# Designing a nanobody against an Amycolatopsis CdiI immunity domain protein

The target is a CdiI immunity protein domain-containing protein from an unclassified *Amycolatopsis*.

Target sequence: MPMSRHFEDFLTAYCAAEEDLTDTAKILRQHPDSELAQRVRAEIDTVISDRLLTLDDARRLMSRTFRTPAEAAEWLAARRVEWFGP

Starting nanobody, numbered sequentially like the target: EVQLQESGGGLVQAGGSLRLSCAASGRTSGILTMGWFRQAPGKEREFVAEIIFLFGATYYADSVKGRFTISRDNAKNTVYLQMNSLKPEDTAVYYCAAKVRGGGGRRYWGQGTQVTVSS

This is the structural model for those sequences.
């Protein structure tokens, strides 16, 4: 199952290499009941566990390069903890 | 390729109001966010407000919360910044910015519009 269009758009808008990800974390932490936070929270565990963030998607959506799909999933897992807690 | 055209800047007395507009043209169907940044003389460009097209959500810098409101008109691909209770500290060039699908997260920028708040 591919990532949803909403999740892809979230990655492009908030997680690109040119972004300060501390700003992204602030938005999500300060607005946990927002539709954005709820949709990201609802999908992110599946994206991580099923390794749905491919190397091509990371480059296309965020301008980020990873060596393996596992590395991309680990990066996203670190972001999940930062955004929503353990 | 999206092009952004700001308008509505000018001179206003402290306590006054001003409304900025940003019209998007070109490939507008993939716009993900639109928003406003400002740059005062001798300072770095700073975030002001943003509307997230994906969810209709708005986000504001702490310095403008309660005074500024961002909104959009989907029919015209236009966003607005309503600026109330203006202070001399709000004096800056205001820039419209957008992120688009396929842009890798880069912002496209307008040319800027000057807002000057006199005391």
């Amino acid at each position: 199952m591919p990532m949803s269009r909403h999740f892809e758009d979230f990655l492009t808008a908030y997680c690109a290499a040119e972004e300060d990800l501390t700003d992204t974390a602030k938005i999500l932490r300060q607005h946990p009941d927002s539709e954005l936070a709820q949709r990201v929270r609802a999908e992110i565990d599946t994206v991580i566990s099923d390794r749905l963030l491919t190397l091509d998607d990371a480059r296309r959506l965020m301008s980020r390069t990873f060596r393996t799909p596992a590395e991309a999933a680990e990066w996203l897992a670190a972001r999940r903890v930062e955004w929503f807690g353990p | 390729e999206v092009q952004l055209q700001e308008s509505g800047g000018g001179l206003v007395q402290a306590g006054g109001s001003l409304r900025l507009s940003c019209a998007a043209s070109g490939r507008t169907s993939g716009i993900l966010t639109m928003g406003w940044f400002r740059q005062a003389p001798g300072k770095e460009r700073e975030f002001v407000a943003e509307i997230i097209f994906l969810f209709g959500a708005t986000y504001y810098a702490d310095s403008v919360k309660g005074r500024f409101t961002i909104s959009r008109d989907n029919a015209k691909n236009t966003v607005y910044l309503q600026m109330n209770s203006l202070k001399p500290e709000d004096t800056a060039v205001y820039y419209c910015a957008a992120k688009v699908r396929g842009g890798g997260g880069r912002r496209y920028w307008g040319q800027g519009t000057q807002v000057t708040v006199s005391s």

Nothing here has been assayed: all structures and effects on binding are a model's predictions.

## The CDR1 loop

Round 1 makes the substitution Leu32→Ile in the binder, and predicted binding is much stronger. Like leucine, isoleucine rests against target Asp9 and Thr12. The new contacts arise in CDR2, where binder Leu54 reaches target Arg5, binder Phe55 reaches target Phe10, and binder Tyr59 reaches target Tyr14. Isoleucine branches closer to the backbone, so it may shape CDR1 in a way that seats the neighboring loop better. This variant becomes the baseline, the best design so far and the one on which further substitutions are made.

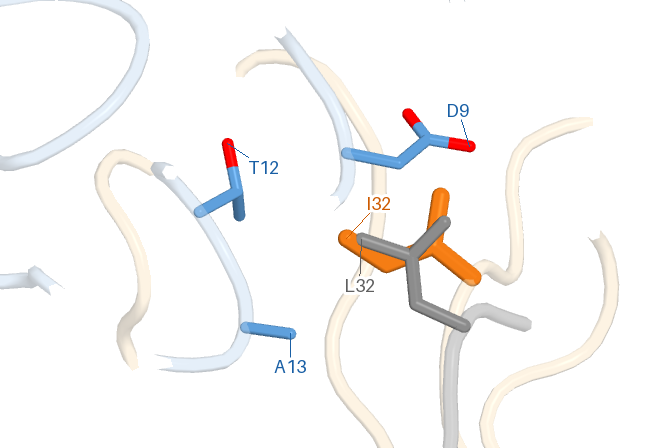
Binder Leu32→Ile, with the old side chain in gray, the new one in orange, and target Asp9, Thr12 and Ala13 in blue. Throughout, dashed lines are the polar contacts of just the one model drawn; the text follows the consensus of the predictions, so the two can differ.

Carrying Met34→Thr in round 2, the binder is expected to attach about as firmly as before. Neither the long, nonpolar methionine nor the short, polar threonine keeps any lasting contact with the target, which probably explains the indifference. The baseline retains Met34.

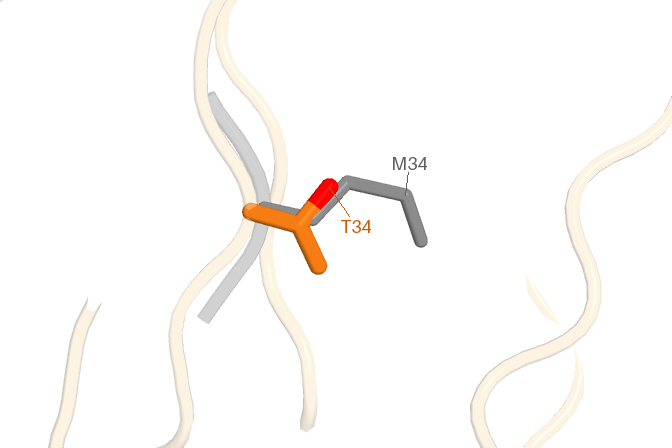
Binder Met34→Thr, with no target residue near enough to be drawn.

## CDR2 and the target helices

In round 3, modelled binding with Ala57→Thr worsens. Alanine makes no consistent contact, whereas threonine grazes target Tyr14 and Leu36. So light a touch does not account for the loss, and the substitution is set aside.

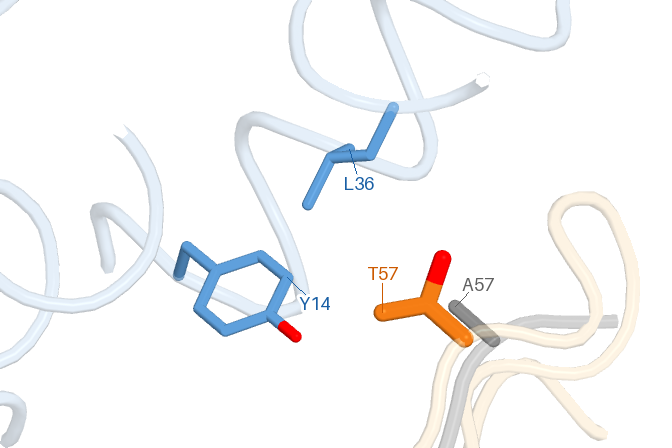
Binder Ala57→Thr beside target Tyr14 and Leu36.

Against the baseline, the Ile52→Leu variant of round 4 loses on predicted affinity. Moving the branch point shifts this side chain from target Tyr14 to target Leu36. Binder Ile32 picks up target Ala13, but two gains of round 1 disappear: binder Leu54 leaves target Arg5, and binder Phe55 leaves target Phe10. The isomers are similarly hydrophobic, so shape within this particular loop is the likelier cause. The baseline is unchanged.

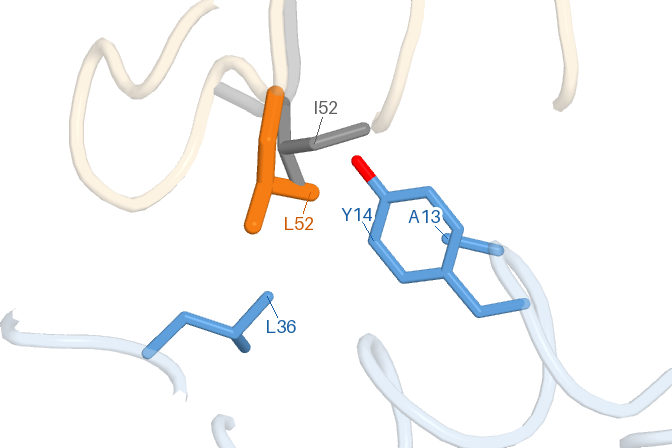
Binder Ile52→Leu with target Ala13, Tyr14 and Leu36.

Predicted binding after Phe55→Ile, in round 5, is much weaker. The phenylalanine ring spans target His6, Phe10, Glu35, Leu36 and Arg39, bridging two helical segments. Isoleucine holds only Glu35 and Leu36, and the adjacent binder Leu54 also loses target Arg5. A compact aliphatic group apparently cannot cover the surface that a broad, flat ring does. Phe55 stays.

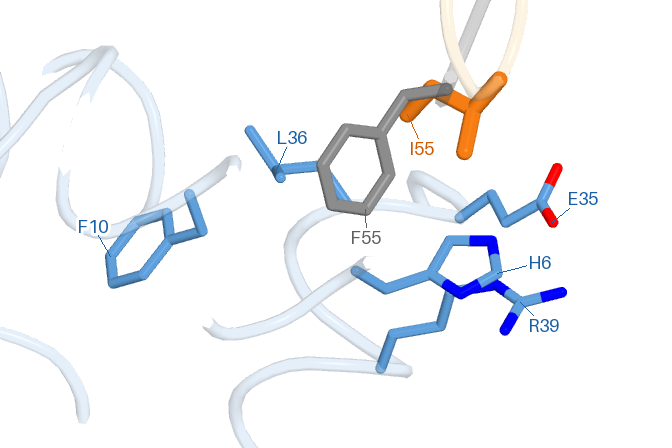
Binder Phe55→Ile among target His6, Phe10, Glu35, Leu36 and Arg39.

With Leu54→Trp in round 6, the binder is expected to attach less firmly. Leucine lies against target Arg5 and His6, while the larger indole gives up Arg5, keeps His6 and extends to Asp9, Leu36 and Arg39. Binder Glu50 also gains a hydrogen bond to target Tyr14. However, binder Phe55 loses target His6, Phe10 and Arg39, which suggests that tryptophan competes for the surface its neighbor already uses. It is not adopted.

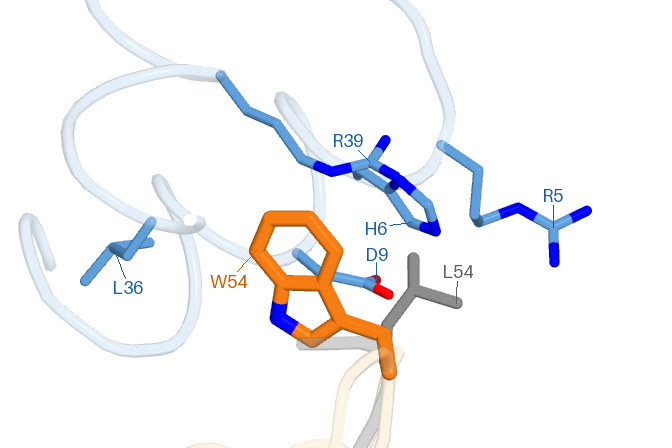
Binder Leu54→Trp with target Arg5, His6, Asp9, Leu36 and Arg39.

Round 7 tries Leu54→Arg, and computed binding worsens sharply. Arginine preserves the packing against target Arg5 and His6 and adds a salt bridge to target Asp9, but it also puts a positive charge close to that of Arg5. Farther away, the salt bridge between binder Asp62 and target Lys26 is lost. Repulsion and the missing bridge plausibly outweigh the new ion pair, and the baseline stands.

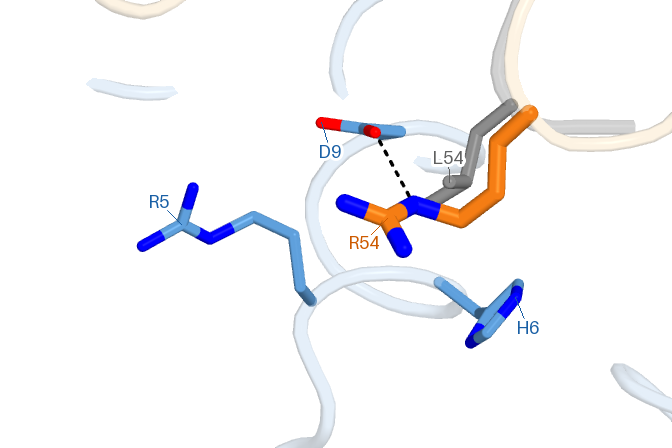
Binder Leu54→Arg beside target Arg5, His6 and Asp9.

Round 8 combines Ile52→Leu, Leu54→Ser, Gly56→Asp and Ala57→Thr, and the variant beats the baseline on predicted affinity. Binder Leu52 now keeps target Tyr14 and adds Ala13. Ser54 trades packing against target Arg5 and His6 for a hydrogen bond to Asp9, engaging the carboxylate without added bulk or positive charge. Asp56 finds no stable partner on the target, and Thr57 leans on target Leu36. Meanwhile, binder Phe55 loses target Phe10, and binder Tyr59 loses target Tyr14 and Leu36.

Leu52 and Thr57 are each unfavorable alone, so either their effects depend on their neighbors or the other changes more than compensate. No single substitution can be given the credit, and all four enter the baseline.

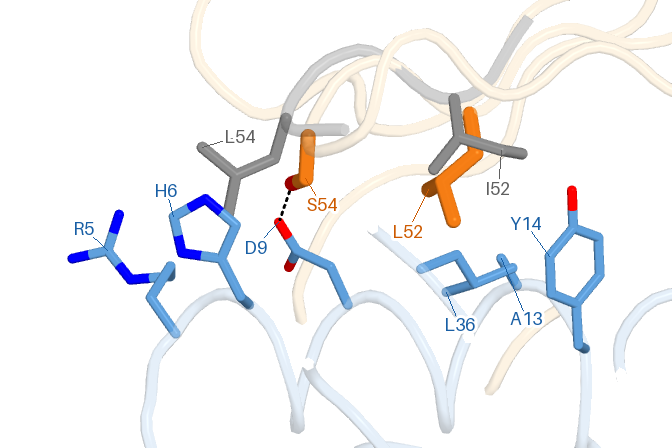
Binder Ile52→Leu and Leu54→Ser with target Arg5, His6, Asp9, Ala13, Tyr14 and Leu36.

After Tyr59→Thr in round 9, predicted binding is stronger. Tyrosine hydrogen-bonds to target Asp23 and lies against both Asp23 and Ile27, whereas threonine retains only Ile27. The contacts alone do not explain the gain, though a smaller residue may fit more easily beside the remodelled loop. Thr59 is carried forward.

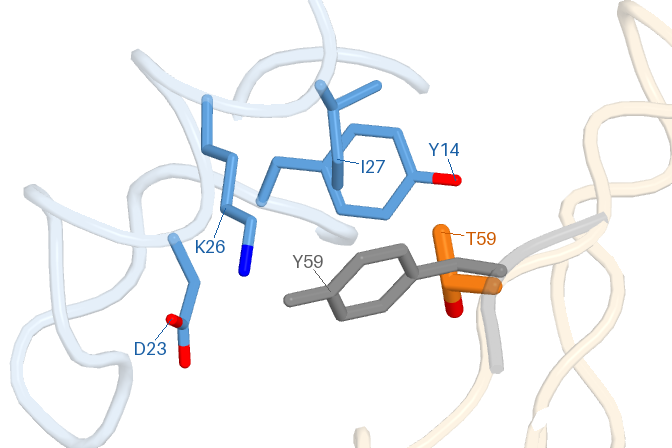
Binder Tyr59→Thr with target Tyr14, Asp23, Lys26 and Ile27.

## Around target Ala13 and His6

Carrying Thr33→Lys in CDR1, the round 10 binder is expected to attach far less firmly. Threonine sits against target Ala13, and lysine keeps that contact while adding a hydrogen bond to the Ala13 backbone. Binder Leu52 gives up target Ala13 and gains Leu36, binder Ile32 gains target Ala13, and binder Arg107 forms a salt bridge with target Glu18. These changes offer no obvious reason for so large a loss. One possibility is that a long, charged side chain is costly to accommodate and strip of water here. Thr33 remains.

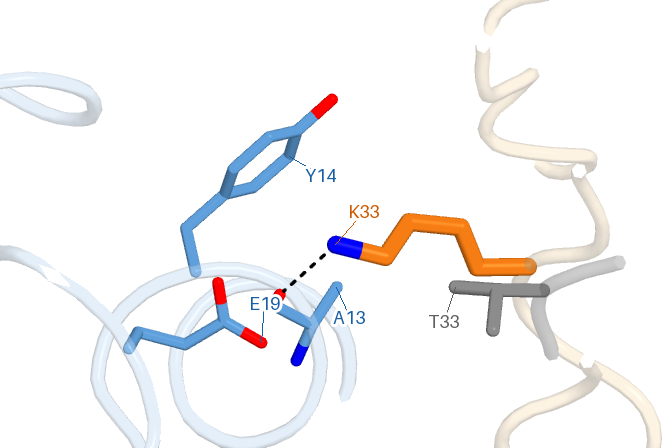
Binder Thr33→Lys near target Ala13, Tyr14 and Glu19.

In round 11, modelled binding with Phe55→Tyr holds roughly steady. Tyrosine preserves the ring's contacts with target His6, Glu35, Leu36 and Arg39, reaches Phe10, and hydrogen-bonds to the His6 backbone. Binder Ser54 also comes to touch target His6. Taken with round 5, this suggests that the aromatic ring is what matters, while the new hydrogen bond may only repay the cost of taking a hydroxyl out of water. The baseline keeps phenylalanine.

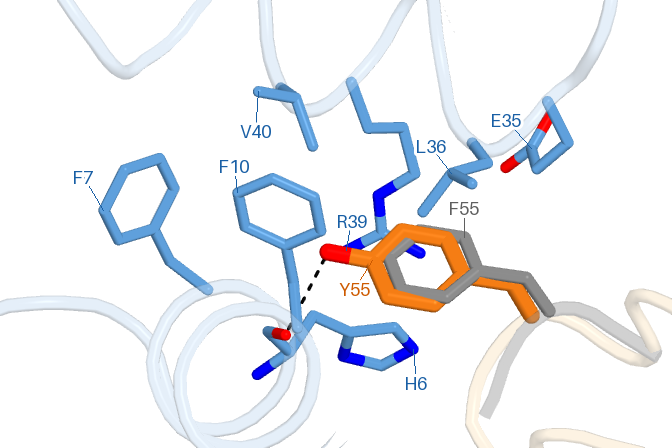
Binder Phe55→Tyr among target residues including His6, Phe10, Glu35, Leu36 and Arg39.

## CDR3, alone and with CDR2

The Gly102→Pro variant of round 12 roughly ties with the baseline on predicted affinity. Glycine only brushes target Arg60, and proline makes no persistent contact. The loop seems to tolerate a stiffer backbone here without profiting from it, so Gly102 stays.

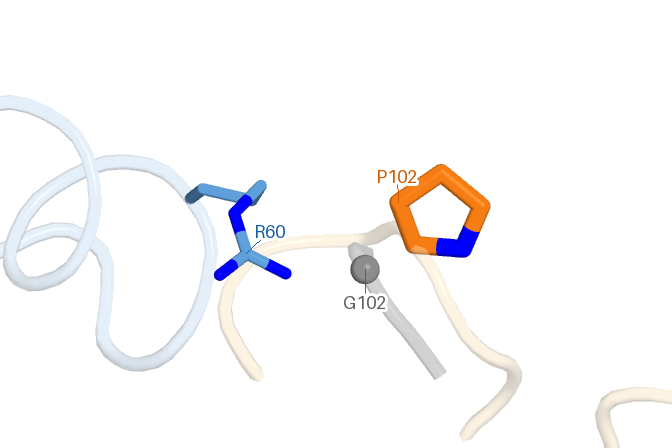
Binder Gly102→Pro near target Arg60.

Computed binding after Arg101→Gln, in round 13, is about the same. Arginine forms a salt bridge with target Asp9 while lying against the like-charged target Arg5. Glutamine gives up the bridge but stays against Arg5 and hydrogen-bonds to it. The lost attraction may be balanced by the relief of repulsion and the new bond. Arg101 is retained.

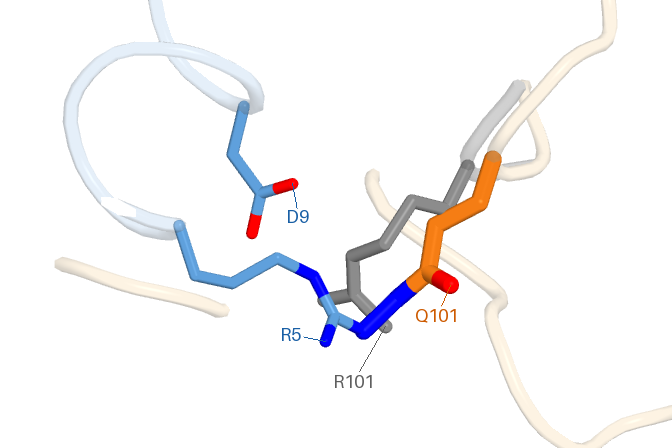
Binder Arg101→Gln with target Arg5 and Asp9.

Round 14 introduces Ser54→Leu, Thr57→Asp, Thr59→Pro and Gly105→Thr together, and the binder is expected to attach less firmly. Leu54 exchanges the hydrogen bond to target Asp9 for packing against Arg5 and His6 and a backbone hydrogen bond to His6. Where Thr57 lies only lightly against target Tyr14 and Leu36, Asp57 presses on Leu36 and bonds to its backbone, but approaches the like-charged target Glu35. Pro59 leaves target Ile27 and merely skims Tyr14.

In CDR3, Thr105 replaces glycine's faint contacts with packing against target Ala16, Leu61 and Met62 and hydrogen bonds to Glu18 and Ser63. Elsewhere, binder Glu50, Leu52 and Lys99 gain contacts with target Tyr14, Leu36 and Glu18, respectively. Yet target Ala13 loses both its packing with binder Thr33 and Leu52 and its backbone hydrogen bond from Lys99. This loosening and the charge repulsion may outweigh the gains, although the effects cannot be separated. None of the four substitutions is kept.

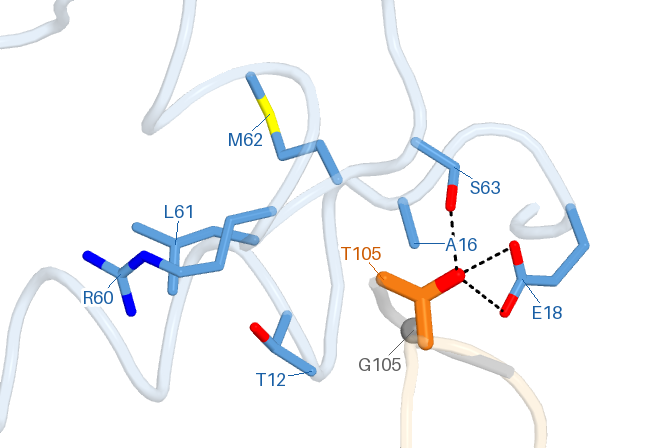
Binder Gly105→Thr with target residues including Ala16, Glu18, Leu61, Met62 and Ser63.

In round 15, predicted binding with Gly104→Gln holds at about the baseline level. Both residues use their backbone to hydrogen-bond with target Arg60 and Ser63, and glutamine adds some packing against Arg60. The main chain appears to do the useful work at this position, and Gly104 stays.

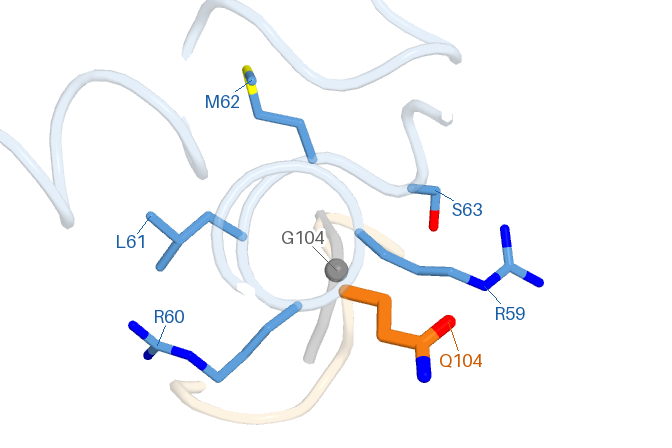
Binder Gly104→Gln alongside the target segment from Arg59 to Ser63.

Round 16 combines Leu52→Ala, Thr57→Asp, Gly105→Arg and Arg107→Leu, and the variant loses heavily to the baseline on predicted affinity. The model cannot place it reliably on the target, so its contacts are unknown. In the baseline, binder Leu52 rests on target Ala13 and Tyr14 and binder Arg107 pairs with target Glu19, while Thr57 and Gly105 make only glancing contacts. Trimming the leucine and removing the charge at 107 could both be costly, but no individual substitution can be blamed. The variant is discarded.

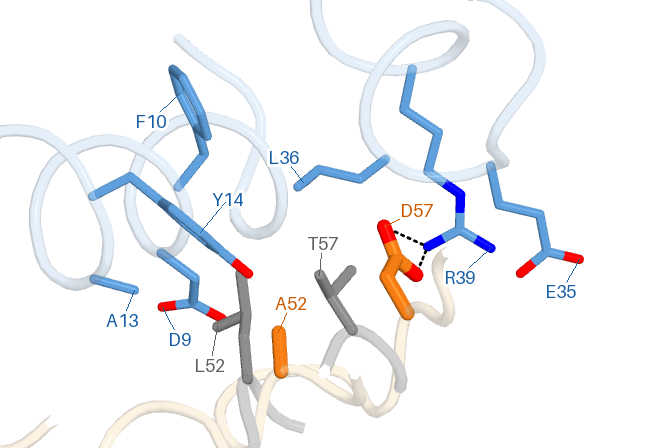
Binder Leu52→Ala and Thr57→Asp with target residues including Ala13, Tyr14, Glu35 and Leu36.

## The whole interface

The best design overall is the baseline reached in round 9, which carries Leu32→Ile, Ile52→Leu, Leu54→Ser, Gly56→Asp, Ala57→Thr and Tyr59→Thr. Its interface is modelled with confidence, and its predicted binding is much stronger than that of the starting nanobody.

Final sequence: EVQLQESGGGLVQAGGSLRLSCAASGRTSGIITMGWFRQAPGKEREFVAEILFSFDTTTYADSVKGRFTISRDNAKNTVYLQMNSLKPEDTAVYYCAAKVRGGGGRRYWGQGTQVTVSS

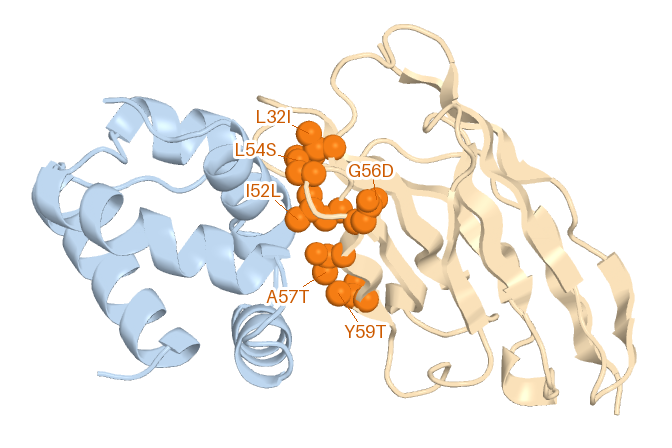
The final complex, with the target in pale blue, the binder in pale orange, and the side chains that differ from the start as orange spheres.

The predictions favor a binder that lays closely fitted side chains along the target's helices. In CDR1, this means isoleucine at 32 against target Asp9 and Thr12, and a compact threonine at 33 against target Ala13. In CDR2, it means an aromatic ring at 55, either phenylalanine or tyrosine, reaching from target His6 to Leu36 and Arg39, and threonine in preference to tyrosine at 59 against target Ile27. Hydrophobic Leu52 over target Ala13 and Tyr14, and small, polar Ser54 beside target Asp9, are favored as a set with Asp56 and Thr57.

Around this packing, the favored design pairs binder Lys99 and Arg107 with target Glu19, and binder Asp62 with target Lys26, though none of these is tested alone. It also keeps the backbone of binder residue 104 bonded to target Arg60 and Ser63. Binder positions 34, 101, 102 and 104 each tolerate the one alternative tried.

The predictions disfavor lysine at 33, tryptophan or arginine at 54, and isoleucine in place of the ring at 55. More generally, they do not reward an added hydrogen bond or salt bridge for its own sake, so each should be weighed against the charges nearby and the contacts its neighbors give up.